Interviewer: The target is a bacterial MmcQ/YjbR family DNA-binding protein.

Target sequence: MAKKPEIERRGRSAERAALRHPSLASIEKHLARVRAIALAMPGASERKSHGEPTFFVGKRVFAMMSIDHHEDGRLAVLVPLAEGEQERLLAENPKRYYYPAYVGPSGWVGIHLSRISDAGLKRHVAAAWALVAPKKRPGR

Starting minibinder: SEEERQRRAIRDQVPFNRAMARSMIADGVAPDLARRALEILDGVEAVDPPRAFEILQRVLRALLNPPD

Backbone model:
Amino acid sequence: MAKKPEIERRGRSAERAALRHPSLASIEKHLARVRAIALAMPGASERKSHGEPTFFVGKRVFAMMSIDHHEDGRLAVLVPLAEGEQERLLAENPKRYYYPAYVGPSGWVGIHLSRISDAGLKRHVAAAWALVAPKKRPGR
Amino acid sequence: SEEERQRRAIRDQVPFNRAMARSMIADGVAPDLARRALEILDGVEAVDPPRAFEILQRVLRALLNPPD
């Protein structure tokens, strides 16, 4: 499991051709998809929080990119889910969803960006925003 | 073993949490909370693995969702 990525990391030059990494074009395309959707949410902003693009409402995180983290070959967005949804999605569509490192124990899910439509992505990002954002309307 | 997997998870979690806290301090986002998180992280690898994991997850949740 973890040893495969470490072995690939140790490959210096010529033998690294067997590694699959997302292309720069693919990264740019999917980051643009996530940005367009996430930054349309009320009060949303973007900054890096651990070296990767992360989306906030106020001080709270509702989405973060996972781009080839530890050379895992993934190009994903991580989002929090309502109680019980992580287990359901992982069981029902393991090609689209995966259990992410660090935030998985808190009920977050990784979404493979190449395997989700813009409509599906928007639904997930909007739901994540709604979970995190203040419940009452901003004051007048 | 399961304990080895948990120690590896703890080892990888620490730099993740630390990077997030440092970013928050640099951006002025809940910086007192982030500084406290860094202090907790400095001693966490010496803690018994199940408790260390719980501490790391509690710290991460606070960094992701700081109180108003």

Designer: Every structure and binding outcome here is a computed prediction, not a measurement.

Interviewer: What does M20N+R61N do to the binder?

Designer: It is predicted to bind much more weakly. In the starting design, M20 in helix 1 rests against target S49 and shares a backbone hydrogen bond with it, while R61 in helix 3 lies against target S106. Asparagine may be too short for either role, but the mutant has no reliable pose to check. The starting design remains the current lead.

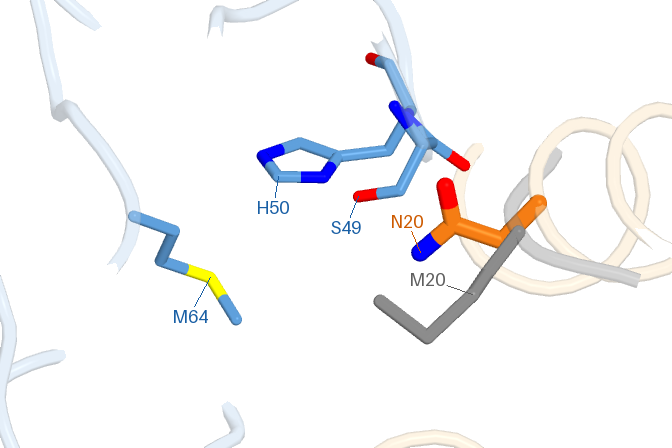
M20N overlaid on the starting pose near target S49, H50 and M64, with the old side chain gray, the new one orange and target residues blue. The close-ups each come from a single predicted structure, whose polar contacts are dashed; the description keeps to bonds found in a majority of the models.

Interviewer: And D12I+M20T?

Designer: This pair is expected to hurt. In helix 1, I12 sits more snugly against target Y102 than aspartate does, but the short T20 only grazes target S49 and H50. Binder S23 also loses its packing with S49, and binder L60 with Y102. Those losses may outweigh the added hydrophobic contact.

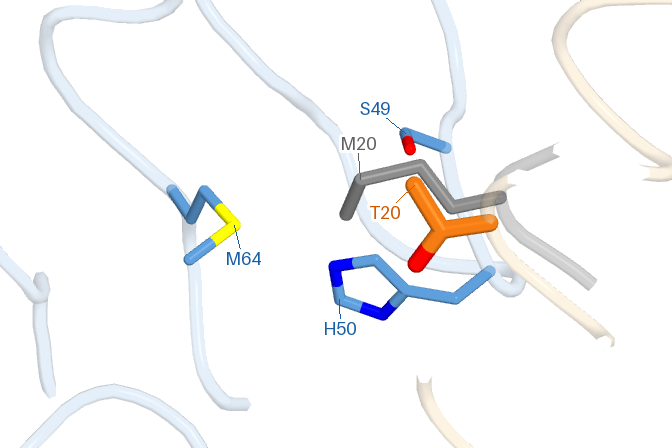
M20T with target S49, H50 and M64.

Interviewer: How does D27Q+R61Y fare?

Designer: It is computed to be strongly unfavorable. Binder D27, in helix 1, forms a salt bridge with target R47 that neutral glutamine cannot reproduce. Tyrosine puts a rigid ring where the flexible R61 meets target S106. Either could matter, and the modelled placement is too uncertain to separate them.

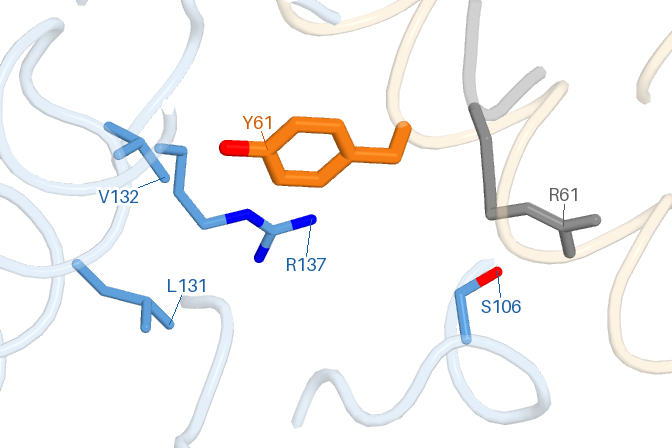
R61Y with target S106, L131, V132 and R137.

Interviewer: What about S23D+D48E?

Designer: The mutant is predicted to bind more tightly and becomes the current lead. In helix 1, S23 hydrogen-bonds to the backbone of target K48. D23 bonds to the backbone of target H50 instead, still touching S49, although binder M20 loses its hydrogen bond and packing with S49. A carboxylate is a good acceptor for a backbone NH, which may explain the gain. Binder loop residue 48 has no lasting target contact in either form, so D23 is the likelier cause, though it isn't tested alone.

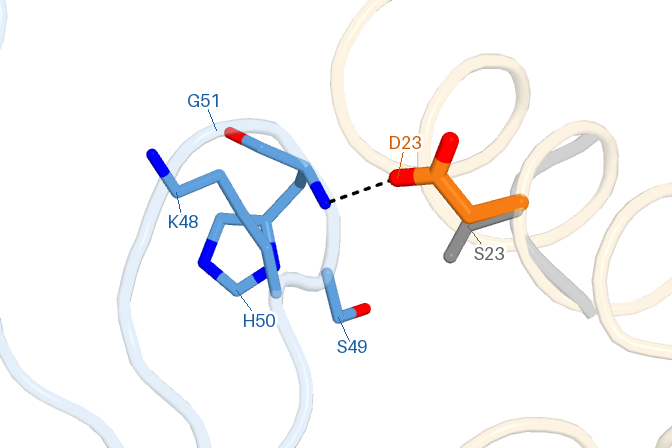
S23D with target K48, S49, H50 and G51.

Interviewer: With those carried forward, what comes of F16Y+L60N?

Designer: The modelled interaction gets much weaker. Y16, in helix 1, keeps phenylalanine's contacts with target H50 and Y102, and adds V103 and a hydrogen bond to H50. In helix 3, however, L60 nestles against target Y102 and V103, which N60 hardly reaches. Some contacts form elsewhere, but binder Q57 loses its bond to the Y102 backbone. I suspect the polar asparagine suits this hydrophobic patch poorly.

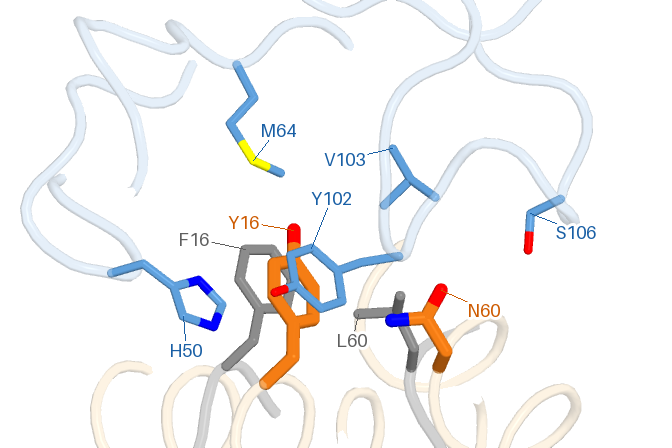
F16Y+L60N with target H50, M64, Y102, V103 and S106.

Interviewer: What is the prediction for D12E+P66E?

Designer: It is expected to hurt badly. Binder residue 12 touches target Y102 either way. P66, in the binder's tail, lies against target K59 and R60, whereas E66 keeps only K59, and binder D68 loses its salt bridge to R60. Glutamate looks attractive beside basic residues, but proline's rigidity may be what positions the tail.

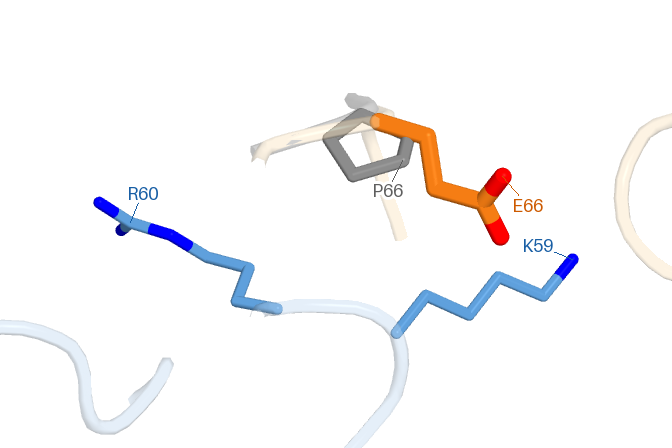
P66E with target K59 and R60.

Interviewer: Where does Q13V+L60M land?

Designer: It is predicted to bind far more weakly. In helix 1, V13 touches target Y102 as glutamine does, and M60 meets target Y102 and V103 as leucine does. The contact partners are unchanged, so they don't explain the drop.

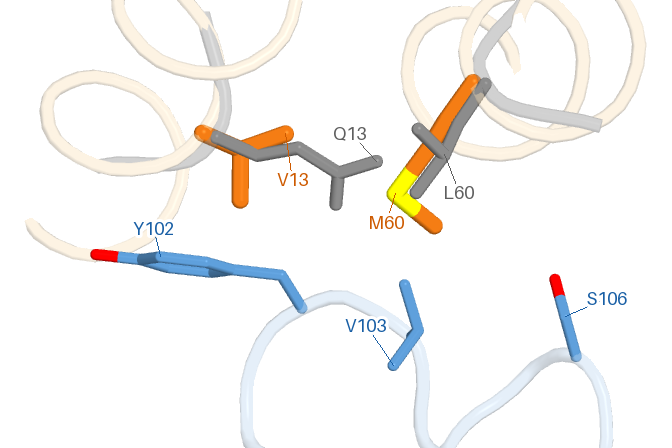
Q13V+L60M with target Y102, V103 and S106.

Interviewer: And M24F+L60P?

Designer: That is computed to be very unfavorable, with no trustworthy pose. M24, in helix 1, has no regular target contact, while L60 rests on target Y102 and V103. Proline removes that leucine side chain and lacks the backbone NH a helix needs, so it may distort helix 3. The part played by F24 is unknown.

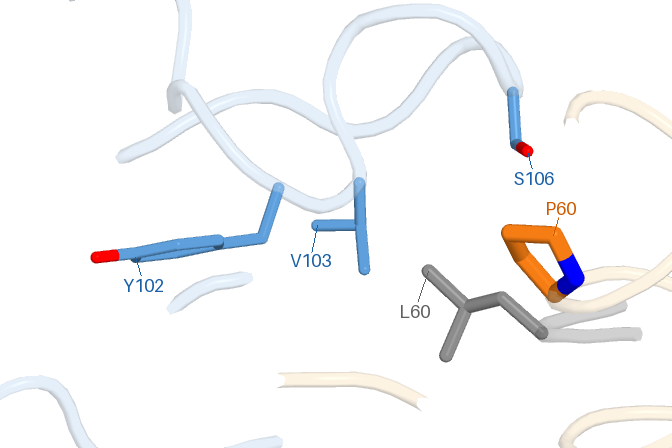
L60P with target Y102, V103 and S106.

Interviewer: What happens with V29W+P66Y?

Designer: The modelled interaction weakens sharply. V29, in the loop after helix 1, touches target R47 and K59, but tryptophan retains only K59. Y66 merely brushes target R60, where proline fits against both K59 and R60. These larger rings reach fewer partners, suggesting that compact residues fit this basic patch better.

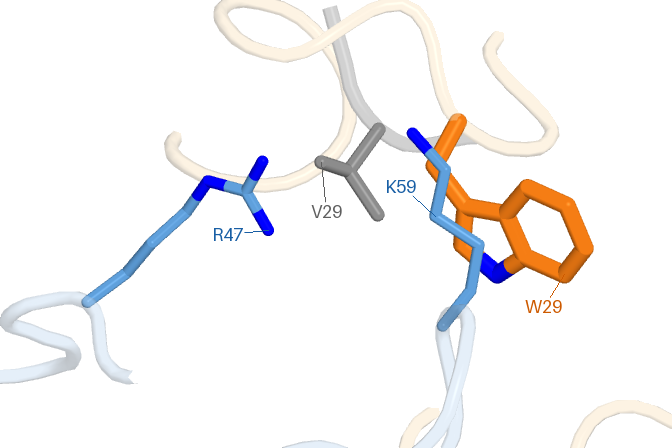
V29W with target R47 and K59.

Interviewer: How about A19R+P66D?

Designer: Binding is predicted to be much weaker, and the binder cannot be placed with confidence. The small A19 in helix 1 sits against target H50, where arginine might be crowded. Aspartate also removes the proline ring lying against target K59 and R60. I can't divide the effect between them.

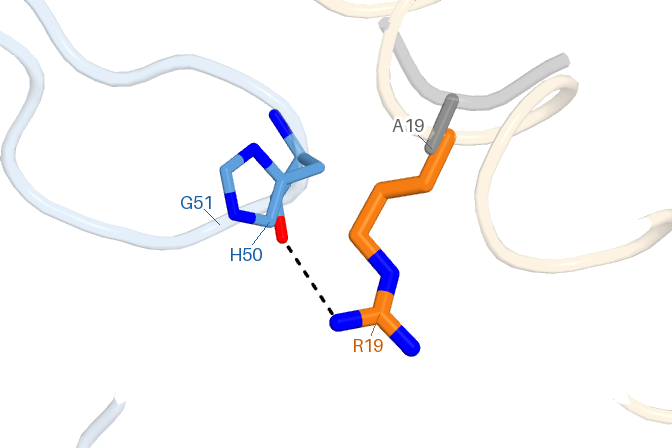
A19R with target H50 and G51.

Interviewer: What does M24W+R61T give?

Designer: It is expected to hurt considerably. W24 reaches target S49, F56 and V61, where methionine makes no consistent contact. But T61 scarcely meets target S106, arginine's partner, and binder D12, Q57 and L60 lose interactions with target Y102. The bulky ring may shift the binder, or threonine may be too short to support helix 3 there.

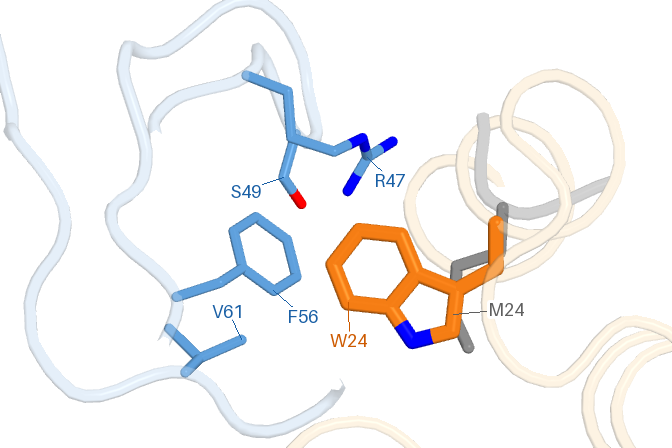
M24W with target R47, S49, F56 and V61.

Interviewer: And Q57L+L60F?

Designer: This mutant is computed to be highly unfavorable. Q57, in helix 3, lies against target P105 and hydrogen-bonds to S106 and the Y102 backbone. Leucine's side chain cannot make those bonds, and F60 may be too bulky beside target Y102 and V103. Without a dependable pose, both remain inferences.

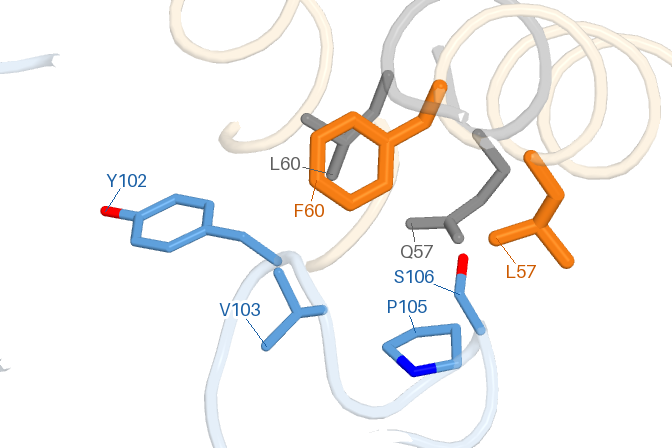
Q57L+L60F with target Y102, V103, P105 and S106.

Interviewer: What about A19L+P66L?

Designer: The prediction is for much weaker binding. L19 still touches target H50, as alanine does. L66 keeps target K59 and trades proline's packing against R60 for a hydrogen bond involving the backbone. These modest changes don't fully explain so large a loss, though a looser tail could contribute.

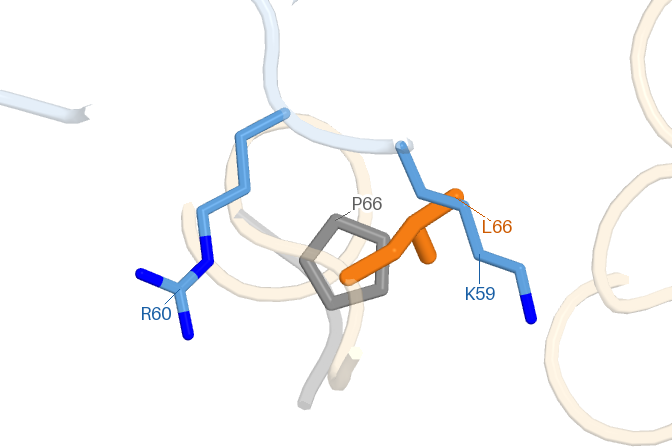
P66L with target K59 and R60.

Interviewer: How does D12N+P66A compare?

Designer: The modelled interaction gets weaker. N12 has only a glancing contact with target Y102, which D12 rests against, and A66 hardly meets target K59 and R60. Binder D68 swaps its salt bridge with R60 for a hydrogen bond to the K59 backbone. This again fits the idea that proline positions the tail.

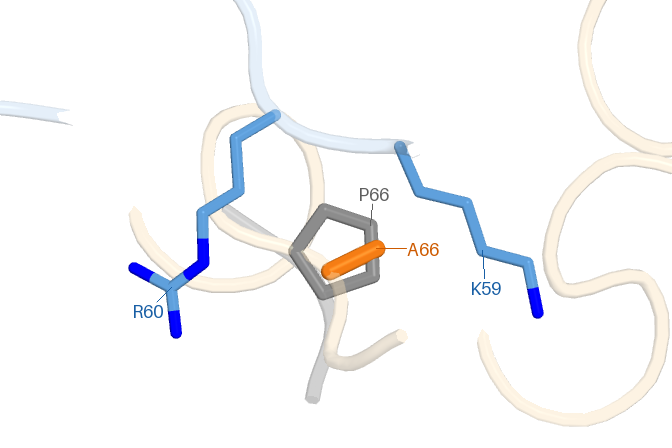
P66A with target K59 and R60.

Interviewer: What follows from M20Y+D27Q?

Designer: It is computed to be unfavorable. In the current lead, M20 only skims target S49 and H50. Tyrosine extends toward target F56, V61 and M64 but settles against none. Q27 exchanges the salt bridge with target R47 for hydrogen bonds to R47 and the K48 backbone. Around target Y102, binder Q13 gains a hydrogen bond while D12 and L60 lose contact. The loose ring and the lost charge are both plausible costs.

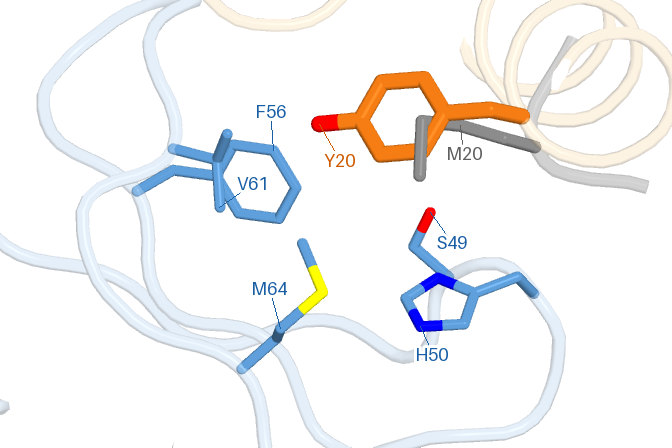
M20Y with target S49, H50, F56, V61 and M64.

Interviewer: And P15G+M20I?

Designer: The pair is expected to help, and it becomes the current lead. I20 sits against target H50, which methionine only skims. Its compact hydrophobic shape may fit better than the polar or aromatic residues tried there. Binder residue 15 has no sustained target contact, but removing proline could relax helix 1, so neither replacement gets sole credit. Binder Q13 and Q57 gain hydrogen bonds to the backbone of target Y102 and S106, respectively, and F16 reaches target V103. Meanwhile, binder F53 loses touch with target P105, and L60 with Y102.

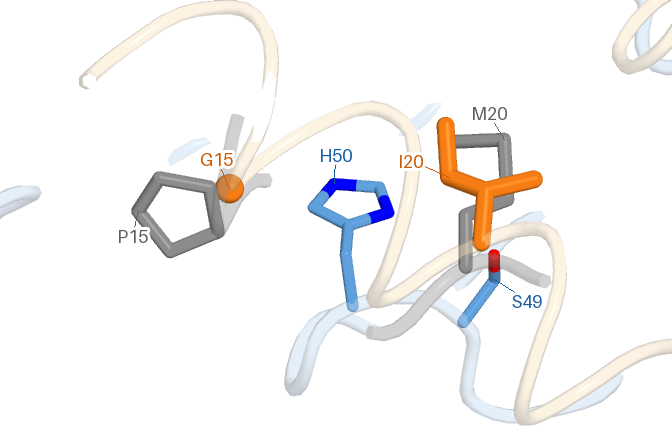
P15G+M20I with target S49 and H50.

Interviewer: On that background, what does F16L+P66Y do?

Designer: It is predicted to bind much more weakly, and no convincing pose emerges. Binder F16 now spans target H50, Y102 and V103, which the smaller leucine may not manage. Tyrosine also replaces the proline at target K59 and R60, as in an earlier unfavorable mutant, so F16L cannot be judged separately.

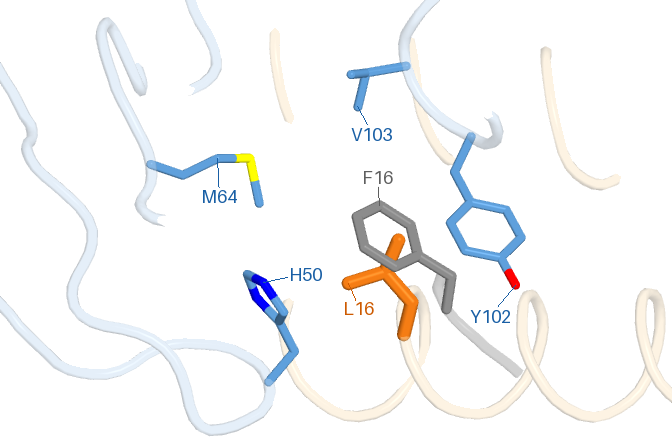
F16L with target H50, M64, Y102 and V103.

Interviewer: What about L60Q+P66L?

Designer: This is expected to hurt severely. Glutamine puts a polar amide where leucine meets target V103, and L66 removes the rigid ring beside target K59 and R60. Both changes could loosen the binder's hold, but its position is too uncertain to show the new contacts.

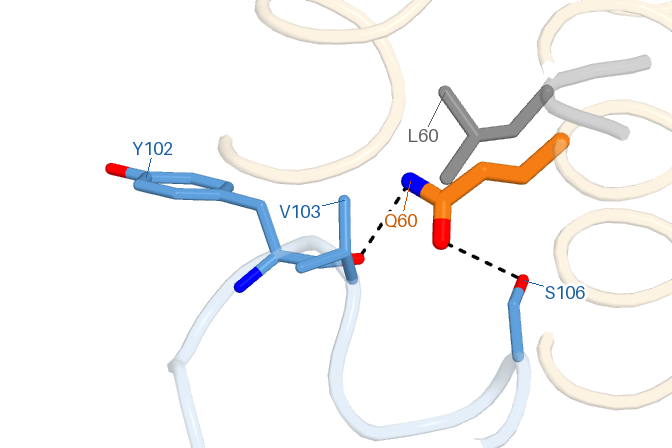
L60Q with target Y102, V103 and S106.

Interviewer: And F16M+Q57E?

Designer: The modelled interaction gets weaker. M16 keeps target H50 and Y102 but loses V103. E57 stays against target P105 but loses glutamine's hydrogen bonds to Y102 and S106, probably because a carboxylate cannot donate to backbone carbonyls. Binder L60 regains contact with Y102, while Q13 loses its hydrogen bond there. The current lead stands.

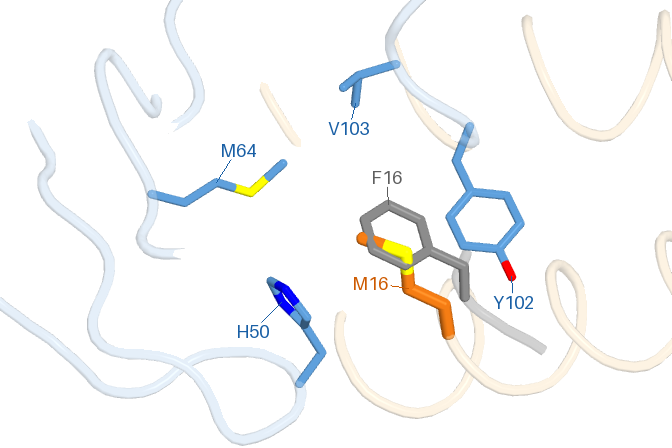
F16M with target H50, M64, Y102 and V103.

Interviewer: Which design comes out best overall?

Designer: The one carrying P15G+M20I+S23D+D48E. It has a confidently modelled interface and is predicted to bind much more tightly than the starting design.

Final sequence: SEEERQRRAIRDQVGFNRAIARDMIADGVAPDLARRALEILDGVEAVEPPRAFEILQRVLRALLNPPD

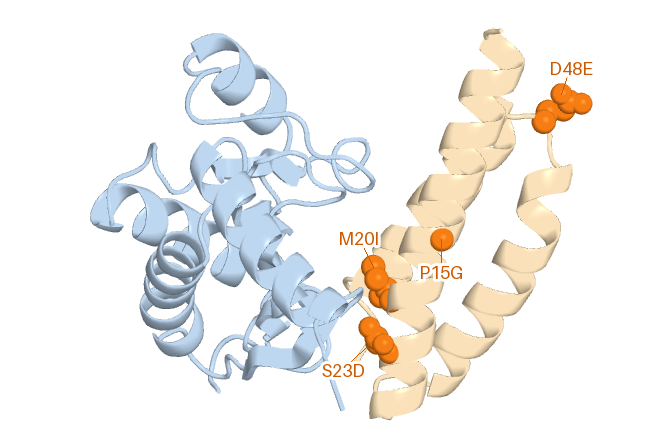
The whole final complex, with the target pale blue, the binder pale orange and side chains that differ from the start as orange spheres.

Interviewer: What does this target want from a binder?

Designer: Around target H50, the predictions favor a small A19, a compact hydrophobic I20 and a D23 that can accept a backbone hydrogen bond. The aromatic F16 links that site to target Y102 and V103. Along the target loop from Y102 to S106, they favor the amides of Q13 and Q57 for hydrogen bonding, leucine at 60 and the long, polar R61.

Binder L64 makes a backbone hydrogen bond with target V61 and touches W108, though it is never varied. At target K59 and R60, the modelled interface uses a compact V29, a rigid P66, a hydrogen bond from N65 and a salt bridge from D68.

The predictions argue against replacing L60 or P66, even with similar-sized or charge-matched residues, against removing the amide at 57, and against bulky rings at 20, 24 or 29. Since every mutant pairs two replacements, these are patterns rather than isolated effects.